Nanobody designs against a Tsukamurella thiol-disulfide isomerase

Target, a thiol-disulfide isomerase from Tsukamurella: MAVITLLTREGCGMCARAHDELTALRAEVPFDYEQVDVDAPGNTELRGEYGDMLPVVLLDGSTHSYWEVDVRRLRADLAT

Starting nanobody, numbered sequentially along its chain: EVQLVESGGGLVQAGGSLRLSCVASGIGAHTHNMAWYRQPPGNERDWVATILGTTEKYADSVKGRFTVSRDNAKNTLYLQMNSLEPEDTATYYCWDLVKQIWGQGTLVTVSS

A model of the two together, with the target as the first chain:
């Protein structure tokens, strides 16, 4: 089963919207879903790489989109 | 709650190999997004490697020598360490990027 990871930060409005969109998509298409706070103590490498581009959606660990969820493309990729 | 327990540490000669394990247990335990850190004696905890789904990232000091892997059936993360050097001496910890928890650590000592 595919794993979708949302890289996020506290107080990020676009991150909250991305979470809502992924939650809604998950009701239609099965995937494992996890959120990672880039500011957590052991997440400093993720913060350095992605912290200026949040939210970031990873599909099985590979960057799928920055700043937003590309829902149409993600749905198509999950269907494959 | 999820708990992480590392094992596999010990004394090994320079040039040797060792495989560490990190077992994730508890409700909702899995090893999708995990990292290895190490703390040399008297020093800060340093990043070693991260696994995000199927994507692996390594610190420059361990590239080509260390490999992360997982066994989903066992909820276990592995660190295969080859060509060990005395500078690899440290307590090794696993870290869950999502749940933000550390294991208790396993000591690796590399002798010359």
């Amino acid at each position: 089963m595919a794993v979708i990871t949302l890289l996020t930060r506290e107080g990020c409005g676009m991150c909250a919207r991305a979470h809502d969109e992924l939650t809604a998509l998950r009701a239609e298409v099965p995937f494992d879903y996890e959120q990672v706070d880039v500011d957590a103590p052991g997440n400093t490498e993720l913060r350095g790489e992605y912290g200026d581009m949040l939210p970031v959606v990873l599909l099985d660990g590979s960057t799928h989109s920055y700043w937003e969820v590309d829902v149409r493309r993600l749905r198509a990729d999950l269907a494959t | 709650e999820v708990q992480l327990v590392e094992s596999g540490g010990g004394l090994v000669q320079a040039g040797g190999s060792l495989r560490l394990s990190c077992v994730a247990s508890g409700i909702g335990a899995h090893t999708h997004n995990m990292a290895w850190y190490r703390q040399p004696p008297g020093n800060e905890r340093d990043w070693v490697a991260t696994i995000l789904g199927t994507t692996e990232k390594y610190a420059d000091s361990v590239k080509g020598r260390f490999t992360v892997s997982r066994d989903n059936a066992k909820n276990t993360l592995y660190l295969q360490m080859n060509s060990l050097e005395p500078e690899d001496t440290a307590t090794y910890y696993c870290w869950d990027l999502v749940k933000q928890i550390w294991g208790q650590g396993t000591l690796v000592t590399v002798s010359s």

All structures and outcomes here come from computational prediction, and real binding may differ.

The first design combined His30→Asn in CDR1 with Thr55→Asn in CDR2, and it ranked better than the starting nanobody. Asn30 kept the histidine's hydrogen bond to target Glu34 without its packing. Asn55 still lay against target Gly61 but lost the threonine's hydrogen bond to that backbone. These contacts did not explain the gain. Both mutations were carried forward into the parent, the best design so far.

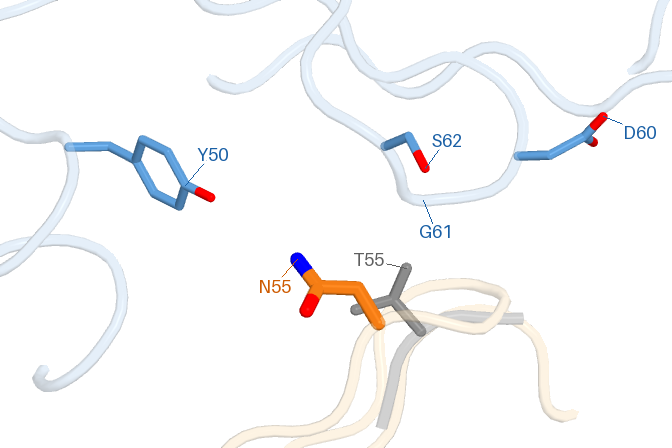
Thr55→Asn near target Tyr50, Asp60, Gly61 and Ser62, with the old side chain gray, the new one orange and target residues blue. The close-ups each come from a single predicted structure, whose polar contacts are dashed; the discussion ignores those that don't recur across predictions.

With Asn33→Tyr in CDR1 and Leu97→Gln in CDR3, predicted binding was greatly reduced. In the parent, Asn33 hydrogen-bonded to target Thr5 and Glu34, while Leu97 rested on target Val36, Asn43 and Leu46 and hydrogen-bonded to Asn43 through its backbone. The variant could not be placed reliably on the target. A bulky ring at a small polar site, or an amide on a largely hydrophobic patch, could have been responsible.

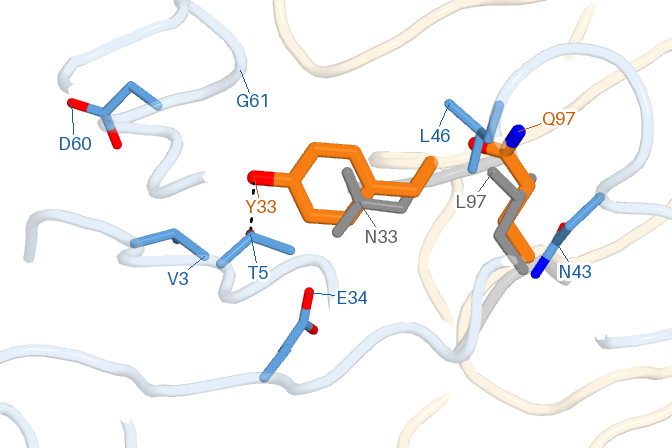
Asn33→Tyr and Leu97→Gln with target Val3, Thr5, Glu34, Asn43, Leu46, Asp60 and Gly61.

Gly53→Ile in CDR2, together with Leu97→Pro, ranked far worse than the parent. The binding orientation was again uncertain. Gly53 had only grazed target Asp60 and Gly61, but a branched side chain there may have crowded the loop. Proline lacks both leucine's reach and a backbone NH, so it may have disturbed the contacts around target Asn43.

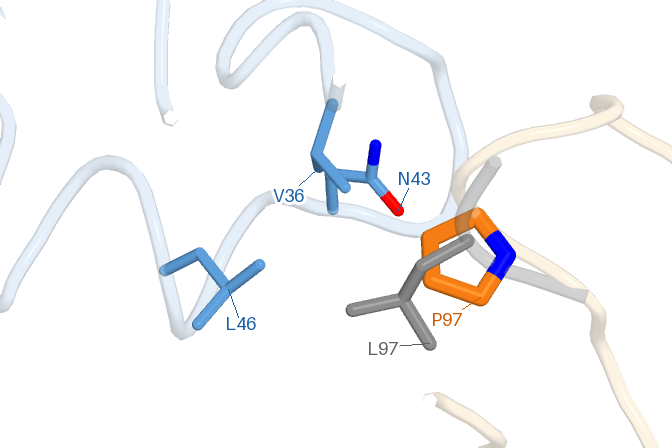
Leu97→Pro laid onto the parent's pose, with target Val36, Asn43 and Leu46.

A design carrying Asn33→Ala and, in CDR2, Leu52→Ser was predicted to bind much more weakly. It yielded no dependable model of the complex. Alanine could not supply the side-chain hydrogen bonds to target Thr5 and Glu34. Leu52 had been in marginal contact with target Leu46, Leu58, Asp60 and Gly61, and serine would have offered the two leucines little hydrophobic surface.

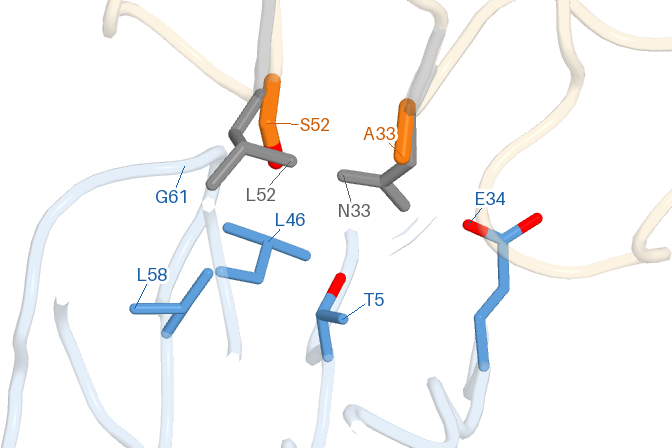
Leu52→Ser and Asn33→Ala laid onto the parent's pose, with target Thr5, Glu34, Leu46, Leu58 and Gly61.

Thr31→Val and His32→Asn, both in CDR1, left predicted binding essentially unchanged. Neither side chain at position 31 made a lasting contact. His32 had leaned on target Val3, whereas Asn32 only brushed Val3 and Glu34, suggesting that this packing mattered little. The parent was retained.

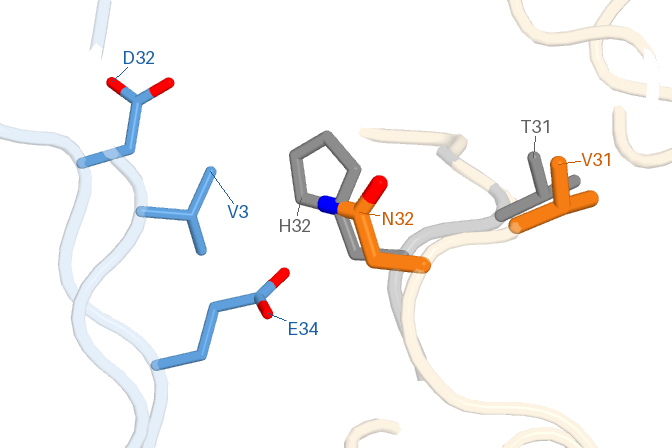
His32→Asn and Thr31→Val with target Val3, Asp32 and Glu34.

Pairing Gly53→Ser with Leu97→Val greatly reduced predicted binding. Ser53 came to rest against target Asp60. The shorter Val97 kept the contact with target Val36 and the backbone hydrogen bond to Asn43, but no longer packed against Asn43 or Leu46. CDR1 also loosened, losing the hydrogen bonds from Asn30 to target Glu34 and from Asn33 to target Thr5, along with the His32 contact on target Val3. The damage therefore seemed to spread beyond the mutated positions.

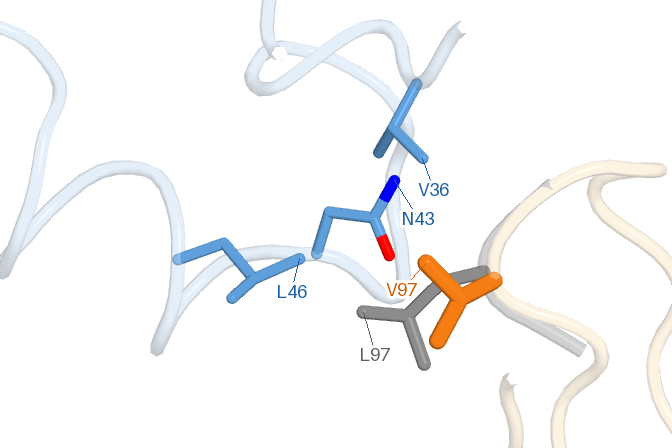
Leu97→Val with target Val36, Asn43 and Leu46.

Next came Asn30→Gly with Leu52→Asp, which ranked far worse. No trustworthy placement emerged. Glycine removed the side chain that had hydrogen-bonded to target Glu34. Aspartate would have brought a negative charge close to the target's hydrophobic Leu46 and Leu58 and acidic Asp60, probably a poor match for all of them.

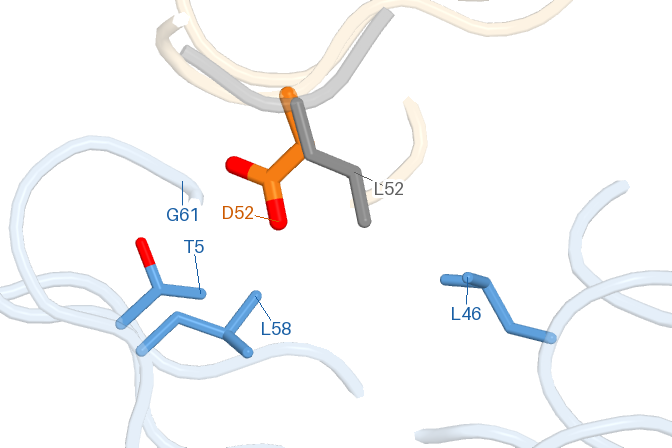
Leu52→Asp laid onto the parent's pose, with target Thr5, Leu46, Leu58 and Gly61.

The design with Asn33→Lys and Leu52→Met was predicted to bind more weakly than the parent. Locally, both residues looked reasonable: Lys33 hydrogen-bonded to and lay against target Thr5 and formed a salt bridge with Glu34, while Met52 made fuller contact with target Leu46 and Leu58. Binder Tyr37 also gained a hydrogen bond to target Thr44, and Trp95 met target Pro41. However, Asn30, His32 and Leu97 lost their contacts with target Glu34, Val3 and Val36, respectively. The longer side chains may have shifted the nanobody at a net cost.

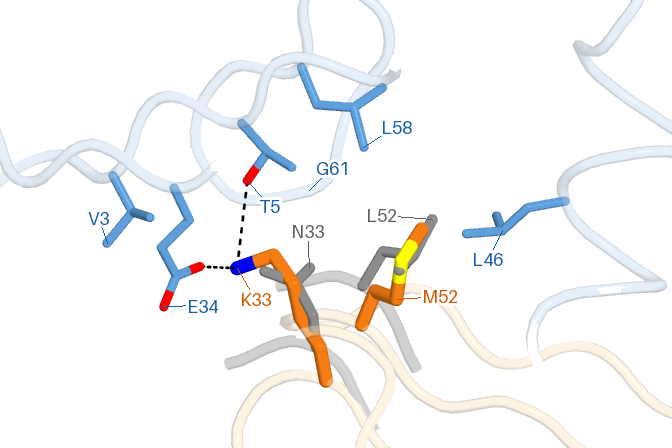
Asn33→Lys and Leu52→Met with target Val3, Thr5, Glu34, Leu46, Leu58 and Gly61.

Predicted binding fell sharply with Leu52→Val and Lys57→Glu, both in CDR2. The complex could not be modelled with confidence. Lys57 had lain against target Glu49 and formed a salt bridge with it, so reversing its charge probably turned attraction into repulsion. Valine's shorter reach toward target Leu46 and Leu58 may also have contributed.

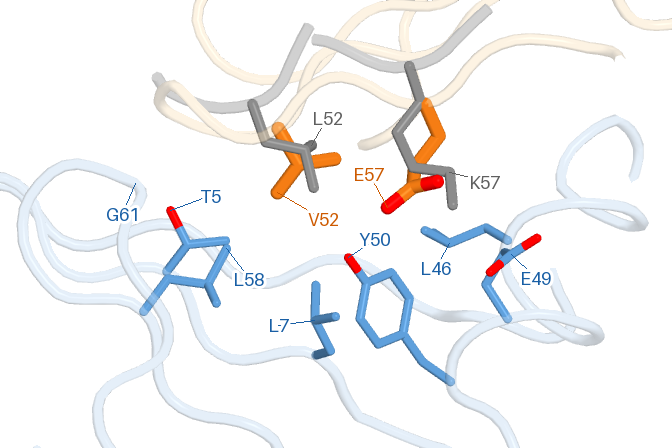
Leu52→Val and Lys57→Glu with target Thr5, Leu7, Leu46, Glu49, Tyr50, Leu58 and Gly61.

Gly53→Ser, this time with Val98→Ile in CDR3, ranked far worse. The variant's position on the target was unresolved. Val98 had sat against target Glu34, where an extra carbon might not have fitted. Every design that replaced Gly53 had fared badly, which hinted that the loop needed glycine's small size or flexibility, although a second mutation was always present.

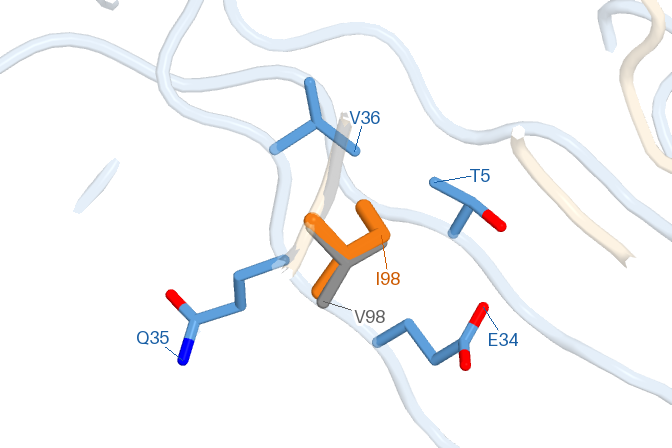
Val98→Ile laid onto the parent's pose, with target Thr5, Glu34, Gln35 and Val36.

The single CDR3 mutation Lys99→Arg improved predicted binding. Lys99 had made no persistent contact, whereas Arg99 formed a salt bridge with target Glu34. Since both are positive, the benefit probably came from arginine's longer reach and its flat guanidinium group, which pairs well with a carboxylate. This design became the parent.

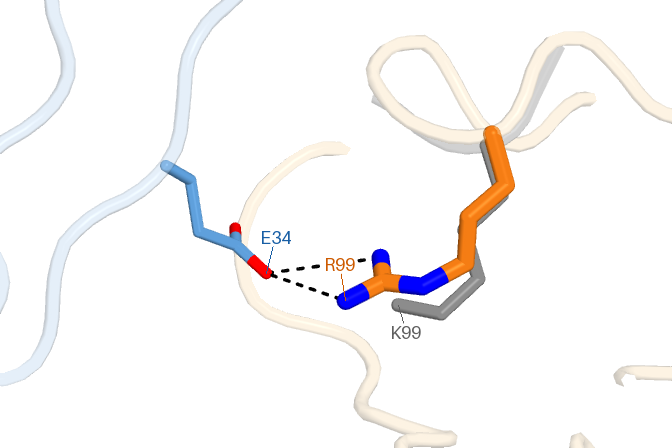
Lys99→Arg with target Glu34.

At the neighbouring position, Gln100→Arg alone ranked worse. Arg100 kept the glutamine's contact with target Ala40 and added packing and a salt bridge with target Asp37. The contacts did not account for the decline, but showed that a new salt bridge was no guarantee of a better prediction. Gln100 stayed.

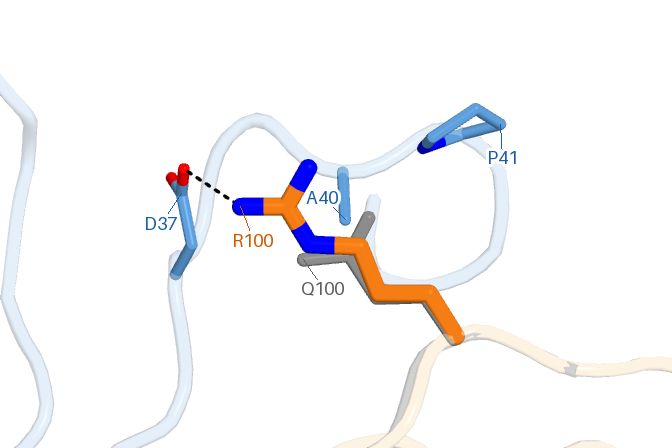
Gln100→Arg with target Asp37, Ala40 and Pro41.

His32→Gln combined with Thr54→Val in CDR2 reduced predicted binding. In this parent His32 rested on target Val3 and Glu34, and glutamine kept only the Val3 contact. Thr54 had skimmed target Asp60, and Val54 was similarly distant from Asp60 and Ser62. Removing a hydroxyl beside these polar residues may have been unfavorable, but the small contact changes gave no clear cause.

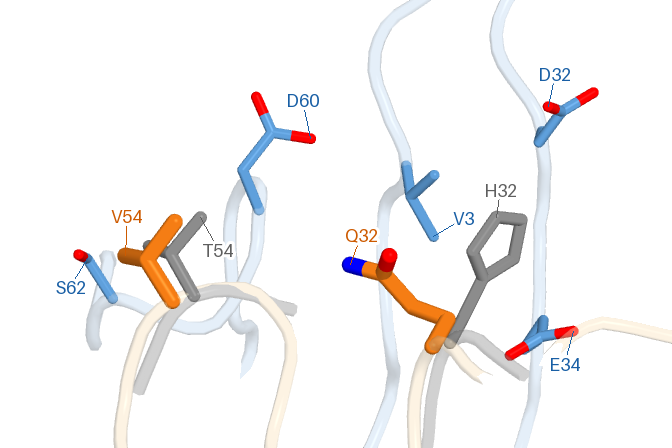
His32→Gln and Thr54→Val with target Val3, Asp32, Glu34, Asp60 and Ser62.

With His32→Met and Thr54→Asp, the nanobody was predicted to bind more tightly. Met32 left target Val3 and Glu34 and only grazed Asp60 and Gly61. Asp54, unlike the loosely placed threonine, settled against target Gly61, made a backbone-to-backbone hydrogen bond with it and hydrogen-bonded to Ser62. Leu52 now reached target Leu7 and Tyr50, and Lys57 gained a salt bridge with target Glu45, while Leu97 lost target Val36 and Trp102 lost target Gly42. Closer seating of CDR2 plausibly outweighed those losses, though neither mutation was tested alone. Both passed into the new parent.

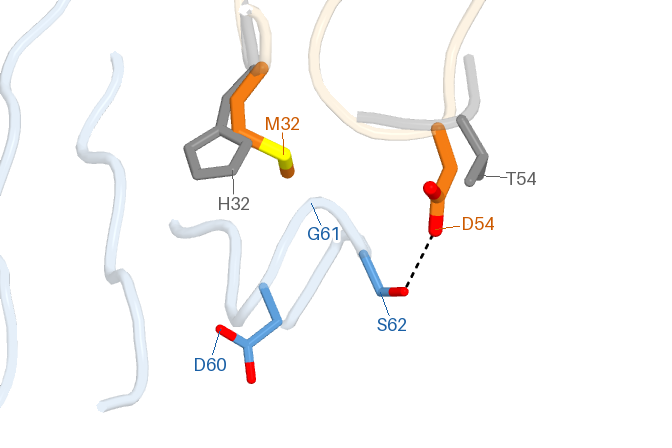
Thr54→Asp and His32→Met with target Asp60, Gly61 and Ser62, the earlier binder laid onto the new pose.

Met32→Arg together with Leu97→Val ranked worse. Arg32 made firmer contacts than methionine, lying against target Val3 and forming a salt bridge with Asp60. Val97 kept the backbone hydrogen bond to target Asn43 but traded packing on Asn43 and Leu46 for Val36. Lys57 gained packing on target Glu49 and Trp102 regained Gly42, yet Leu52 came away from target Leu7, Leu46 and Tyr50. The new contacts apparently could not make up for the lost hydrophobic ones.

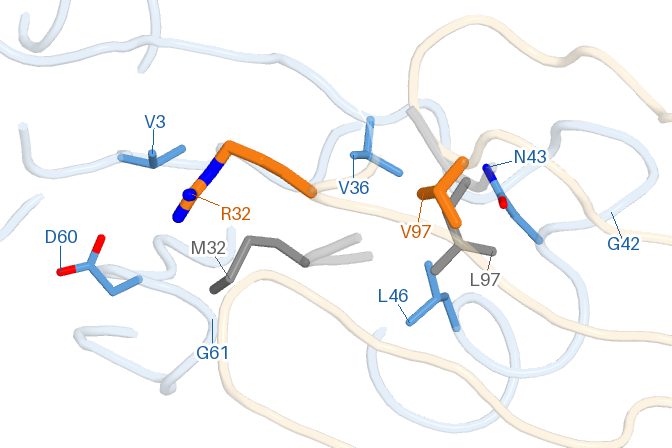
Leu97→Val and Met32→Arg with target Val3, Val36, Gly42, Asn43, Leu46, Asp60 and Gly61.

On its own, Asp54→Arg greatly reduced predicted binding. The aspartate's contacts with target Gly61 and Ser62 gave way to a backbone hydrogen bond with Asp60, with no salt bridge. Binder Asn55 took up contact with target Gly61 and Trp95 met target Pro41, but Leu52 again lost target Leu7, Leu46 and Tyr50. This suggested that the short aspartate helped hold CDR2 where Leu52 could reach the hydrophobic patch.

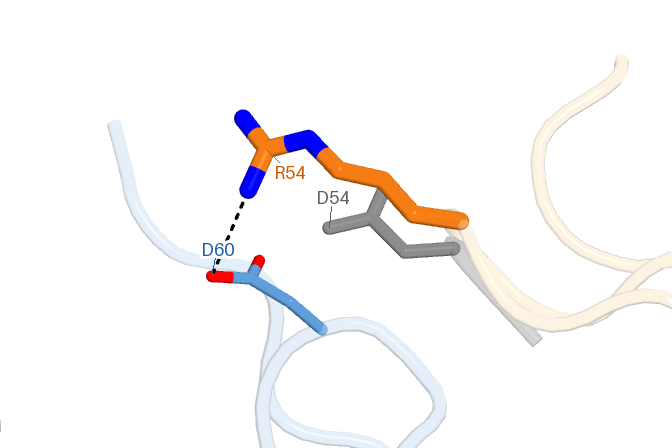
Asp54→Arg with target Asp60, the earlier binder laid onto the new pose.

The best design overall carried His30→Asn, His32→Met, Thr54→Asp, Thr55→Asn and Lys99→Arg. It ranked far better than the starting nanobody, and its interface was predicted with confidence.

Its sequence: EVQLVESGGGLVQAGGSLRLSCVASGIGANTMNMAWYRQPPGNERDWVATILGDNEKYADSVKGRFTVSRDNAKNTLYLQMNSLEPEDTATYYCWDLVRQIWGQGTLVTVSS

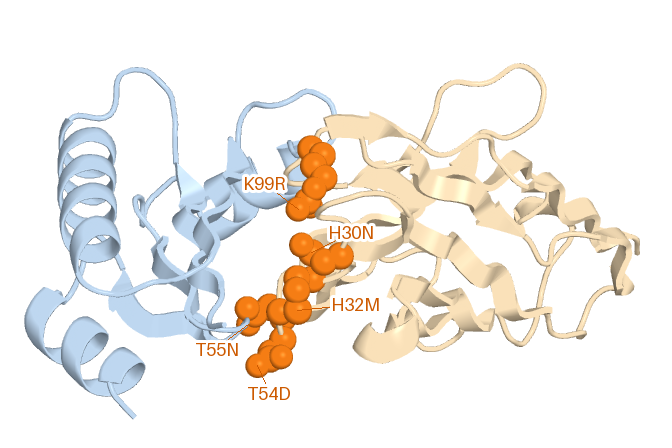
The whole final complex, with the target pale blue, the binder pale orange and side chains that differ from the start as orange spheres.

On this target, the predictions favored hydrophobic packing bordered by well-placed polar groups. Binder Leu52 covered target Leu7, Leu46, Tyr50 and Leu58, and Leu97 met target Asn43 and Leu46. Beside them, position 54 favored a short hydrogen-bond acceptor, aspartate, at target Gly61 and Ser62. The target's acidic residues suited Arg99 and Asn30 at Glu34, and Lys57 at Glu45 and Glu49. Aromatic residues that were never varied completed the interface, with Tyr37 and Trp95 on target Gly42 and Trp47 on target Glu45, while Val98 and Gln100 rested on target Glu34 and Ala40.

The predictions most clearly disfavored arginine at binder positions 54 and 100, each tested alone. They also favored keeping Asn33, Leu52, Gly53, Lys57, Leu97 and Val98, although that evidence came only from paired mutations. Shorter or polar replacements for the two leucines, any side chain at position 53 and a negative charge at 57 looked risky. An added salt bridge was favored for Arg99, but not in designs that gave up Leu52's hydrophobic contacts or disturbed CDR1.